Engineer: An aspartate sits beside a run of hydrophobic side chains on our target, a Fido domain-containing protein from Bacillota.

The target sequence is: MIYPSLEQIISDQAMIVQYTGGSPGIKDQKLLESAYYNPLQTFEGEELYPAIEEKFAVLCYGLGQNHSFQDGNKRIAVHTLTVGLEVNGIEITYTQQELIGLGLAIAQSQCSKDCILKWIEEHKKSI

The starting minibinder, our first reference, is: SREDIYNLAKEFFRLAVEKKGTPEGRKYGRDAYRLLAFAQVIYGSPVTPEEEALMQKVREFLR

Backbone model:
């Protein structure tokens, strides 16, 4: 499994806000680390989220909901999701409008981890 | 600019193809994808047909 470094996510956030406007940087380091490490957690020696799709859905949700960055939280969330899935060989196809819609749904508390998982599964079999 | 991101992604993909079958080539392919995915989240306008075609080529290379 290829998992992004925390430094990559921070760098990507900074680049996103460079183009969209807003402030780069971490608003809450503990919340960022929580979002980053939560998908990798184990309980009694077993992963809480064994599937790659689950890990990236949990990561995406945490990044979009925790307000860990000053700005760009929804954009970094969906950006990290799609890059993570592709580099791990999870084949999805989506339009830009579908991706923007997912980011908005997460930011508006209309899409939880399970909703993100459903979005992933629906886009594995799209043309 | 959006054109600059696209041109950089194109250059990374060219290097990926040139070094196909090596770890370096795989990394160039991943970086090309990351740039194109990046453009999808930072610009308000729809991706161009050229951007979409390049994204699909990069996906095929990585898969």
């Amino acid at each position: 499994m290829i998992y992004p470094s925390l430094e990559q996510i921070i760098s990507d956030q900074a680049m996103i806000v460079q183009y969209t406007g807003g402030s780069p940087g971490i608003k809450d380091q503990k919340l960022l680390e929580s979002a980053y490490y939560n998908p990798l957690q184990t309980f009694e020696g077993e992963e809480l989220y064994p599937a790659i799709e689950e890990k990236f859905a949990v990561l995406c949700y945490g990044l979009g909901q925790n307000h860990s960055f000053q700005d760009g939280n929804k954009r970094i969330a969906v950006h990290t999701l799609t890059v993570g899935l592709e580099v791990n060989g999870i084949e999805i196809t989506y339009t830009q409008q579908e991706l923007i819609g997912l980011g908005l749904a997460i930011a508006q508390s209309q899409c939880s981890k399970d909703c993100i998982l459903k979005w992933i599964e629906e886009h594995k079999k799209s043309i | 600019s959006r054109e600059d991101i696209y041109n950089l992604a194109k250059e990374f993909f060219r290097l990926a193809v040139e070094k196909k079958g090596t770890p370096e080539g795989r990394k160039y392919g991943r970086d090309a994808y990351r740039l194109l995915a990046f453009a999808q989240v930072i610009y308000g306008s729809p991706v161009t047909p050229e951007e979409e075609a390049l994204m699909q080529k990069v996906r095929e290379f990585l898969r």

How do they meet?

Analyst: Binder helix 2 lies across the target's helices, passing that aspartate, Asp12, while helix 3 reaches toward target Glu86. Every structure and binding outcome here comes from computation, with nothing measured.

Engineer: What does M55I do in binder helix 3?

Analyst: Predicted affinity is essentially unchanged, so the reference stays. Binder Met55 only grazes target Tyr94, and isoleucine makes no lasting contact. Hydrogen bonds from binder Tyr33 and Gln40 to target Tyr94 disappear, with no evident net cost.

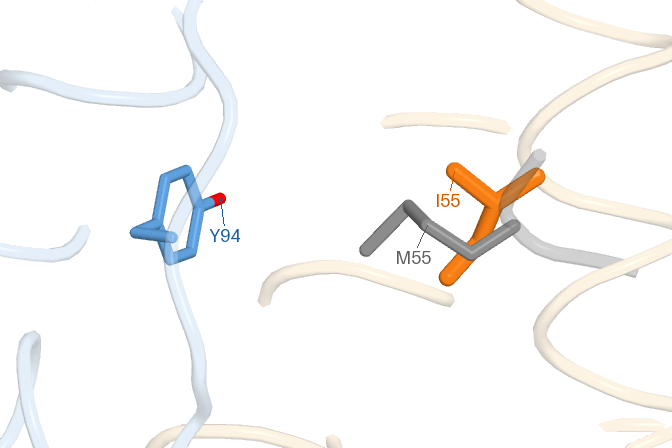
M55I beside target Tyr94, with the old side chain gray, the new one orange and target residues blue. Here and below, any dashes link polar atoms that lie close in one sampled model; the text follows the consensus of the predictions, so the two can differ.

Engineer: And F38L, in helix 2?

Analyst: It is expected to enhance affinity, and this mutant becomes the reference. Both side chains rest against target Met15, Ile16 and His79, but leucine trades target Tyr19 for Asp12. The smaller, branched side chain may fit this patch more comfortably than a rigid ring.

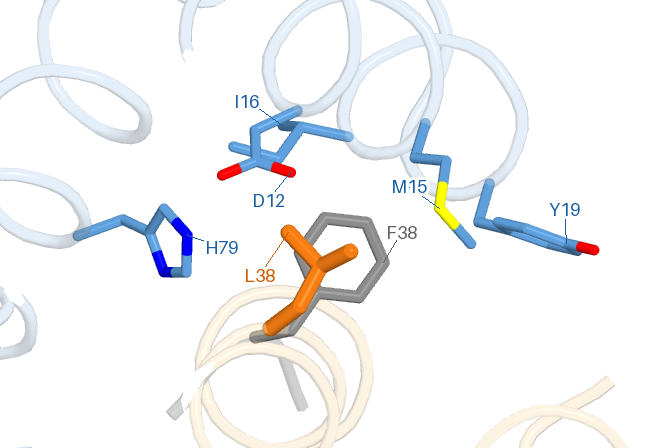
F38L among target Asp12, Met15, Ile16, Tyr19 and His79.

Engineer: How does R59Y fare in helix 3?

Analyst: Predicted binding is weaker. Binder Arg59 forms salt bridges with target Glu86 and Glu91 and a hydrogen bond to the backbone of target Ile92. Tyrosine keeps none of these, presumably because this acidic edge suits a flexible, positive side chain.

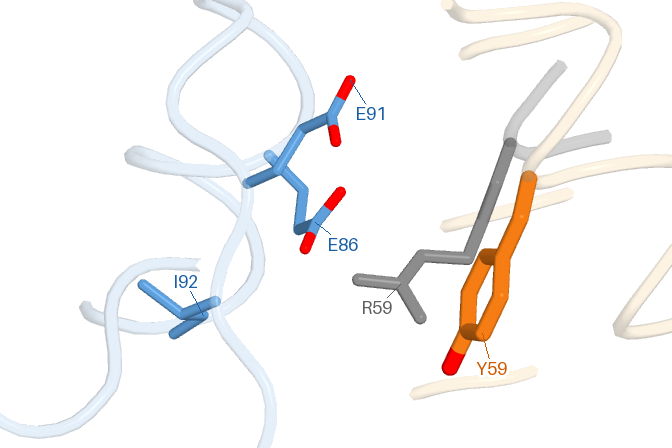
R59Y with target Glu86, Glu91 and Ile92.

Engineer: What about R34Q, midway along helix 2?

Analyst: Predicted affinity falls sharply. Binder Arg34 lies against target Gln8 and Val83 and forms a salt bridge with Asp12. Glutamine is shorter and neutral, so losing that bridge is a likely cause, though the mutant cannot be placed reliably on the target.

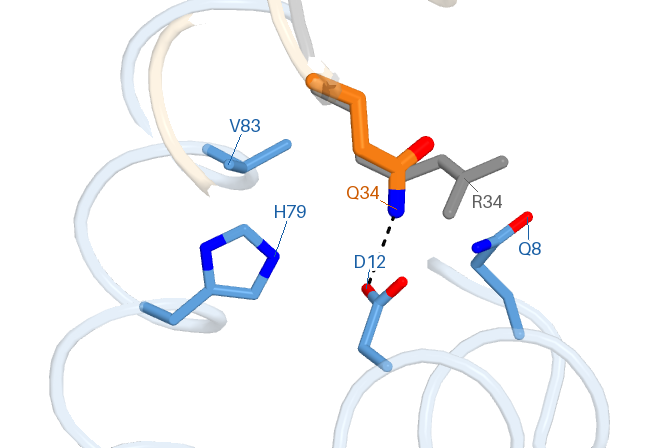
R34Q with target Gln8, Asp12, His79 and Val83.

Engineer: And S45Y, in the loop after helix 2?

Analyst: The calculation has no real preference, and serine stays. Either residue merely brushes target Gln96, suggesting that the ring finds little extra surface to cover.

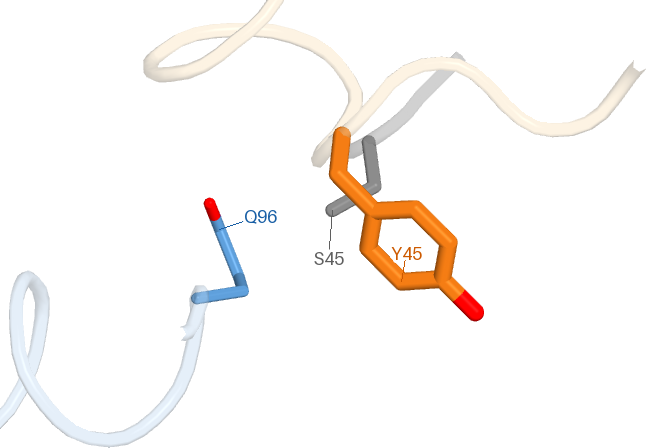
S45Y near target Gln96.

Engineer: What happens with R34W?

Analyst: It is strongly disfavored by the calculation. No dependable bound arrangement emerges. Tryptophan offers a broad surface but no positive charge for target Asp12, so bulk apparently cannot replace what arginine supplies.

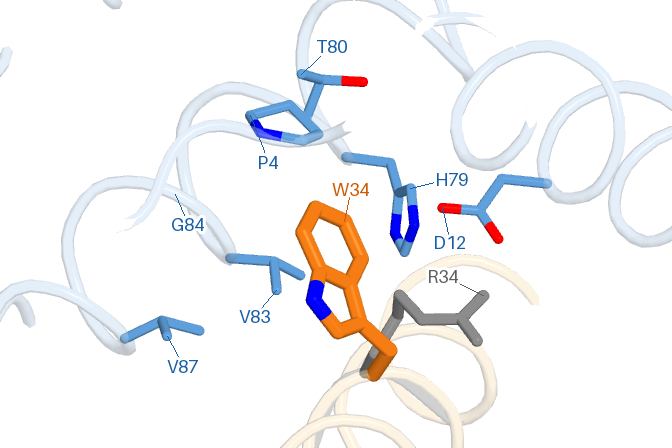
R34W with target residues including Asp12, His79, Val83 and Val87.

Engineer: How about A37Y, also in helix 2?

Analyst: Predicted binding is much weaker. Binder Ala37 makes only glancing contact with target His79 and Val83, and the mutant's placement is uncertain. A large ring may lack room among the side chains that surround it in this reference.

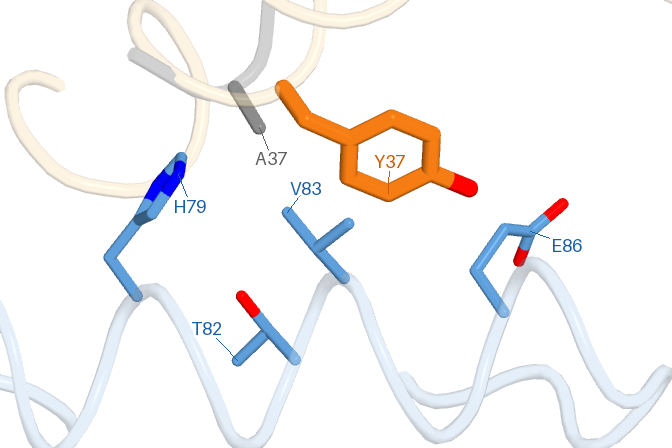
A37Y with target His79, Thr82, Val83 and Glu86.

Engineer: What does R30K+S45T give?

Analyst: The pair is expected to reduce affinity. In helix 2, binder Arg30 touches target Ile2 and Val87, whereas lysine keeps only Val87. In the loop, threonine skims target Gln96 as serine does. Lysine's shorter reach could be responsible, but neither edit is assessed alone.

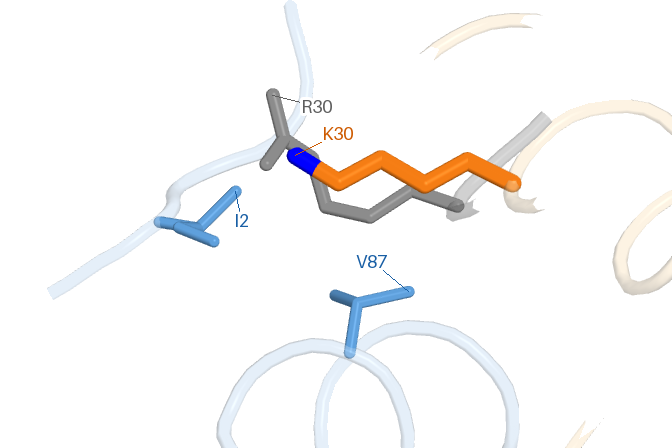
R30K with target Ile2 and Val87.

Engineer: And R34A+A37Y?

Analyst: Predicted affinity drops steeply. There is no trustworthy complex to inspect, but alanine cannot form the salt bridge to target Asp12, and any room it frees does not appear to rescue the tyrosine. The reference still carries only F38L.

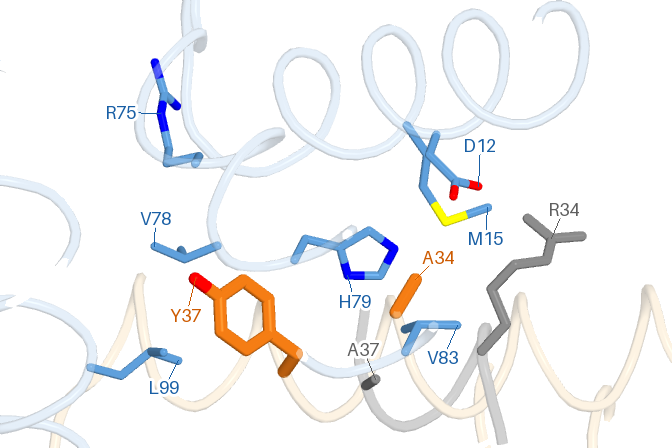
R34A+A37Y with target residues including Asp12, Met15, His79 and Val83.

Engineer: What about Y33V, in helix 2?

Analyst: Predicted affinity rises greatly, making this the new reference. Binder Tyr33 lies against target Val83 and Glu86, while valine meets Glu86 and Val87. Binder Val41 also regains a backbone hydrogen bond to target Arg75, and binder Gln40 settles against target Tyr94. Removing the bulky ring may let the helix seat better.

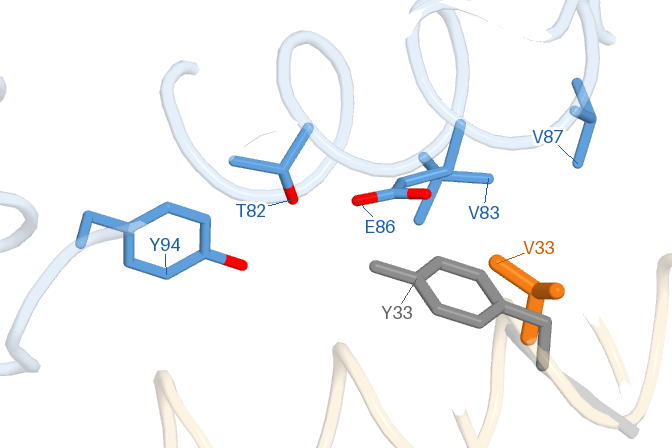
Y33V with target Thr82, Val83, Glu86, Val87 and Tyr94.

Engineer: How does A37Y behave on this reference?

Analyst: Predicted binding is about level, so the edit is not kept. Where alanine hardly reaches the target, binder Tyr37 now presses against target Thr82, Val83 and Glu86 and hydrogen bonds to Glu86. Losses elsewhere, including binder Val33 against target Val87, may offset that. The earlier heavy penalty vanishes with Y33V, which suggests that tyrosines a helical turn apart crowd each other.

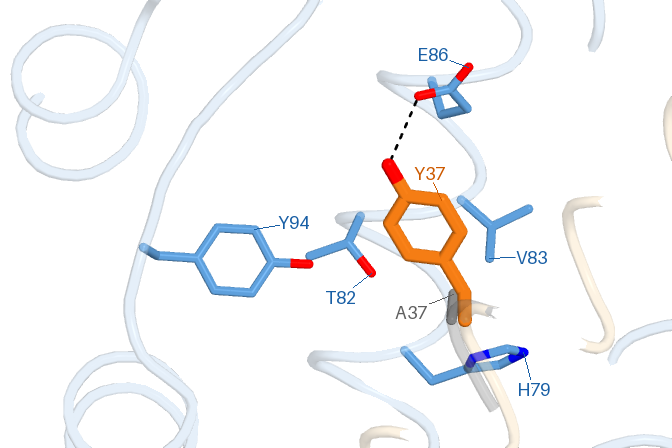
A37Y with target His79, Thr82, Val83, Glu86 and Tyr94.

Engineer: And G44E, in the loop?

Analyst: Predicted affinity hardly moves, and glycine stays. Both residues sit at the fringe of target Gln96, and the added charge finds no steady partner on the target.

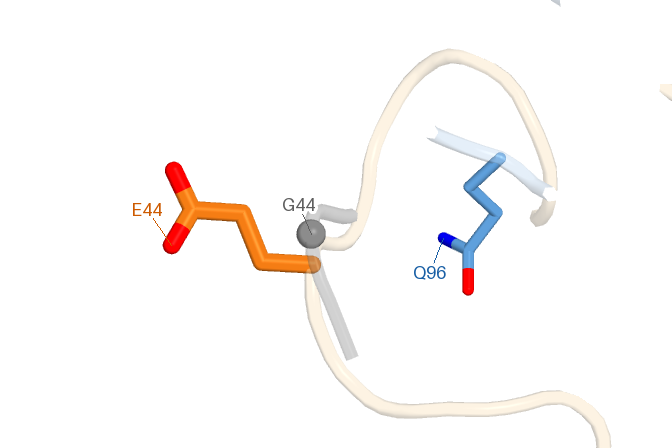
G44E near target Gln96.

Engineer: What does Y43F do at the end of helix 2?

Analyst: It is neutral in the calculation and is not carried forward. Phenylalanine keeps the backbone hydrogen bond to target Gln96 and adds contact with target Tyr19. The hydroxyl of binder Tyr43 therefore seems dispensable.

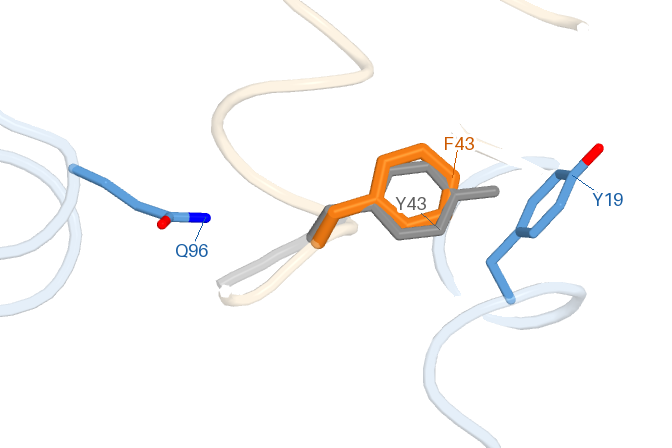
Y43F with target Tyr19 and Gln96.

Engineer: How about Q40E, a turn earlier?

Analyst: Predicted affinity falls. Glutamate keeps the contact that binder Gln40 makes with target Tyr94 and even adds a hydrogen bond, so the local contacts do not explain the result. One possibility is the cost of partly shielding a charge from water.

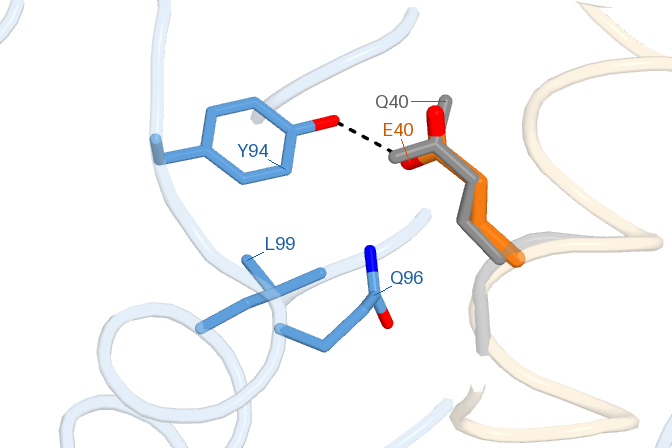
Q40E with target Tyr94, Gln96 and Leu99.

Engineer: And R30L?

Analyst: This edit is expected to reduce affinity substantially. Leucine holds on to target Val87 but loses Ile2, as lysine does, and binder Arg59 loses its hydrogen bond to the backbone of target Ile92. Arginine's length and broad tip may be what let it span the patch.

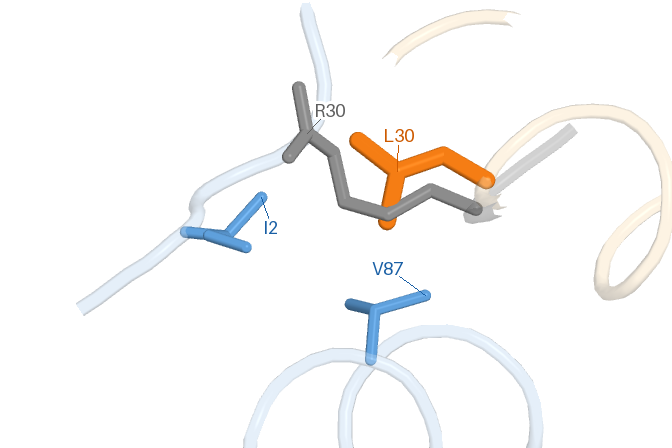
R30L with target Ile2 and Val87.

Engineer: What comes of V41A, in helix 2?

Analyst: The calculation disfavors it. Alanine still touches target Ile16 and His79, but the backbone hydrogen bond to target Arg75 is gone. Valine's branches probably fill the space better and help hold the backbone in position.

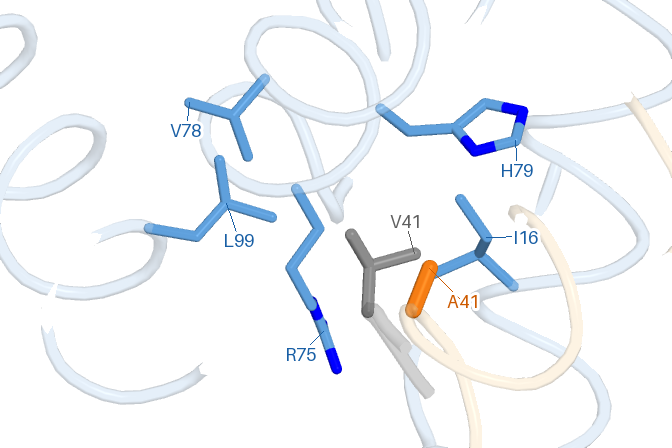
V41A with target Ile16, Arg75, Val78, His79 and Leu99.

Engineer: And R63V, at the binder's C terminus?

Analyst: Weaker binding is predicted. Binder Arg63 forms a salt bridge with target Glu91, while valine has no stable contact. Binder Arg59 picks up a bridge to that glutamate, apparently without making up the loss.

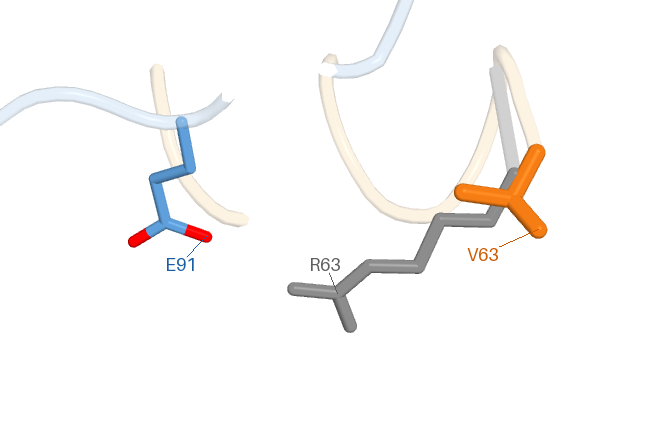
R63V near target Glu91.

Engineer: What does L35Y+A37Y do in helix 2?

Analyst: Predicted binding is stronger, and both edits enter the reference. Binder Leu35 has no lasting target contact, but Tyr35 reaches target Met15. Binder Tyr37 again covers target Thr82, Val83 and Glu86, with its hydrogen bond to Glu86. Since A37Y alone is neutral on the same reference, L35Y appears to make the difference, perhaps by covering more of the methionine. Whether it would help without A37Y is unknown.

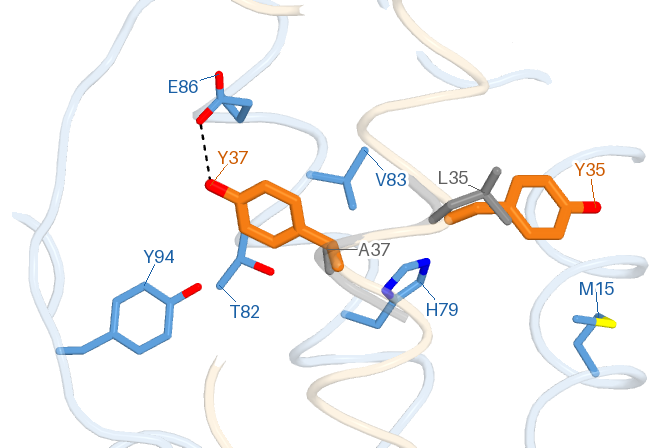
L35Y+A37Y with target Met15, His79, Thr82, Val83, Glu86 and Tyr94.

Engineer: How does K19N fare in helix 1?

Analyst: Predicted affinity holds steady, and lysine stays. Neither side chain engages the target, which fits a position away from the interface.

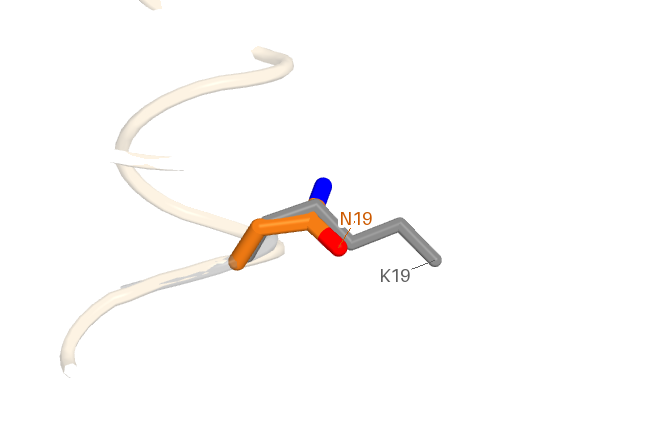
K19N on the binder, with no target residue close enough to be drawn.

Engineer: Which design comes out best overall?

Analyst: The one carrying Y33V+L35Y+A37Y+F38L. Its predicted binding is much stronger than that of the start, and its interface is modelled with confidence.

Its sequence is: SREDIYNLAKEFFRLAVEKKGTPEGRKYGRDAVRYLYLAQVIYGSPVTPEEEALMQKVREFLR

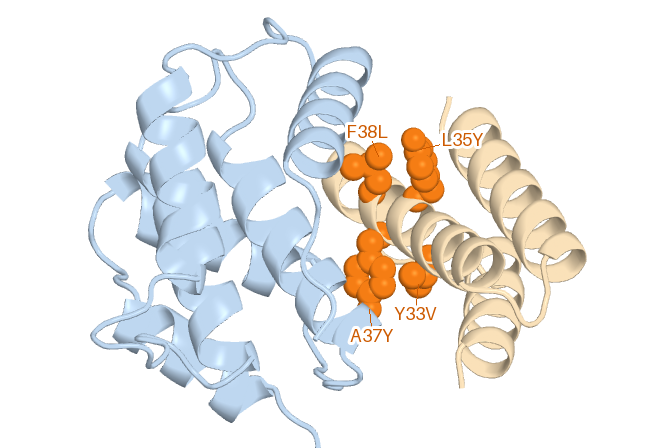
The whole final complex, with the target pale blue, the binder pale orange and side chains that differ from the start as orange spheres.

Engineer: So what does this target want from a binder?

Analyst: The predictions favor a helix that combines well-placed arginines with closely fitted hydrophobic side chains. Binder Arg34 pairs with target Asp12, and binder Arg30 spans target Ile2 and Val87. Leucine at binder position 38 and valine at 41 suit the patch around target Ile16 and His79, with binder Ile42 alongside.

A compact valine is favored at binder position 33. With it in place, tyrosine is tolerated at 37, and adding tyrosine at 35, against target Met15, improves predicted binding. Toward the binder's C terminus, arginines at 59 and 63 are favored near target Glu86 and Glu91, although Arg63 has no steady contact in the final model.

Engineer: And what should a binder avoid?

Analyst: The predictions argue against replacing those arginines, especially at binder positions 30 and 34. They also disfavor tyrosines at both 33 and 37, a negative charge at 40 and shrinking 41 to alanine. The single edits at binder positions 19, 43, 44, 45 and 55 make little predicted difference, so the calculation rewards attention mainly to size and charge along the target-facing side of helix 2.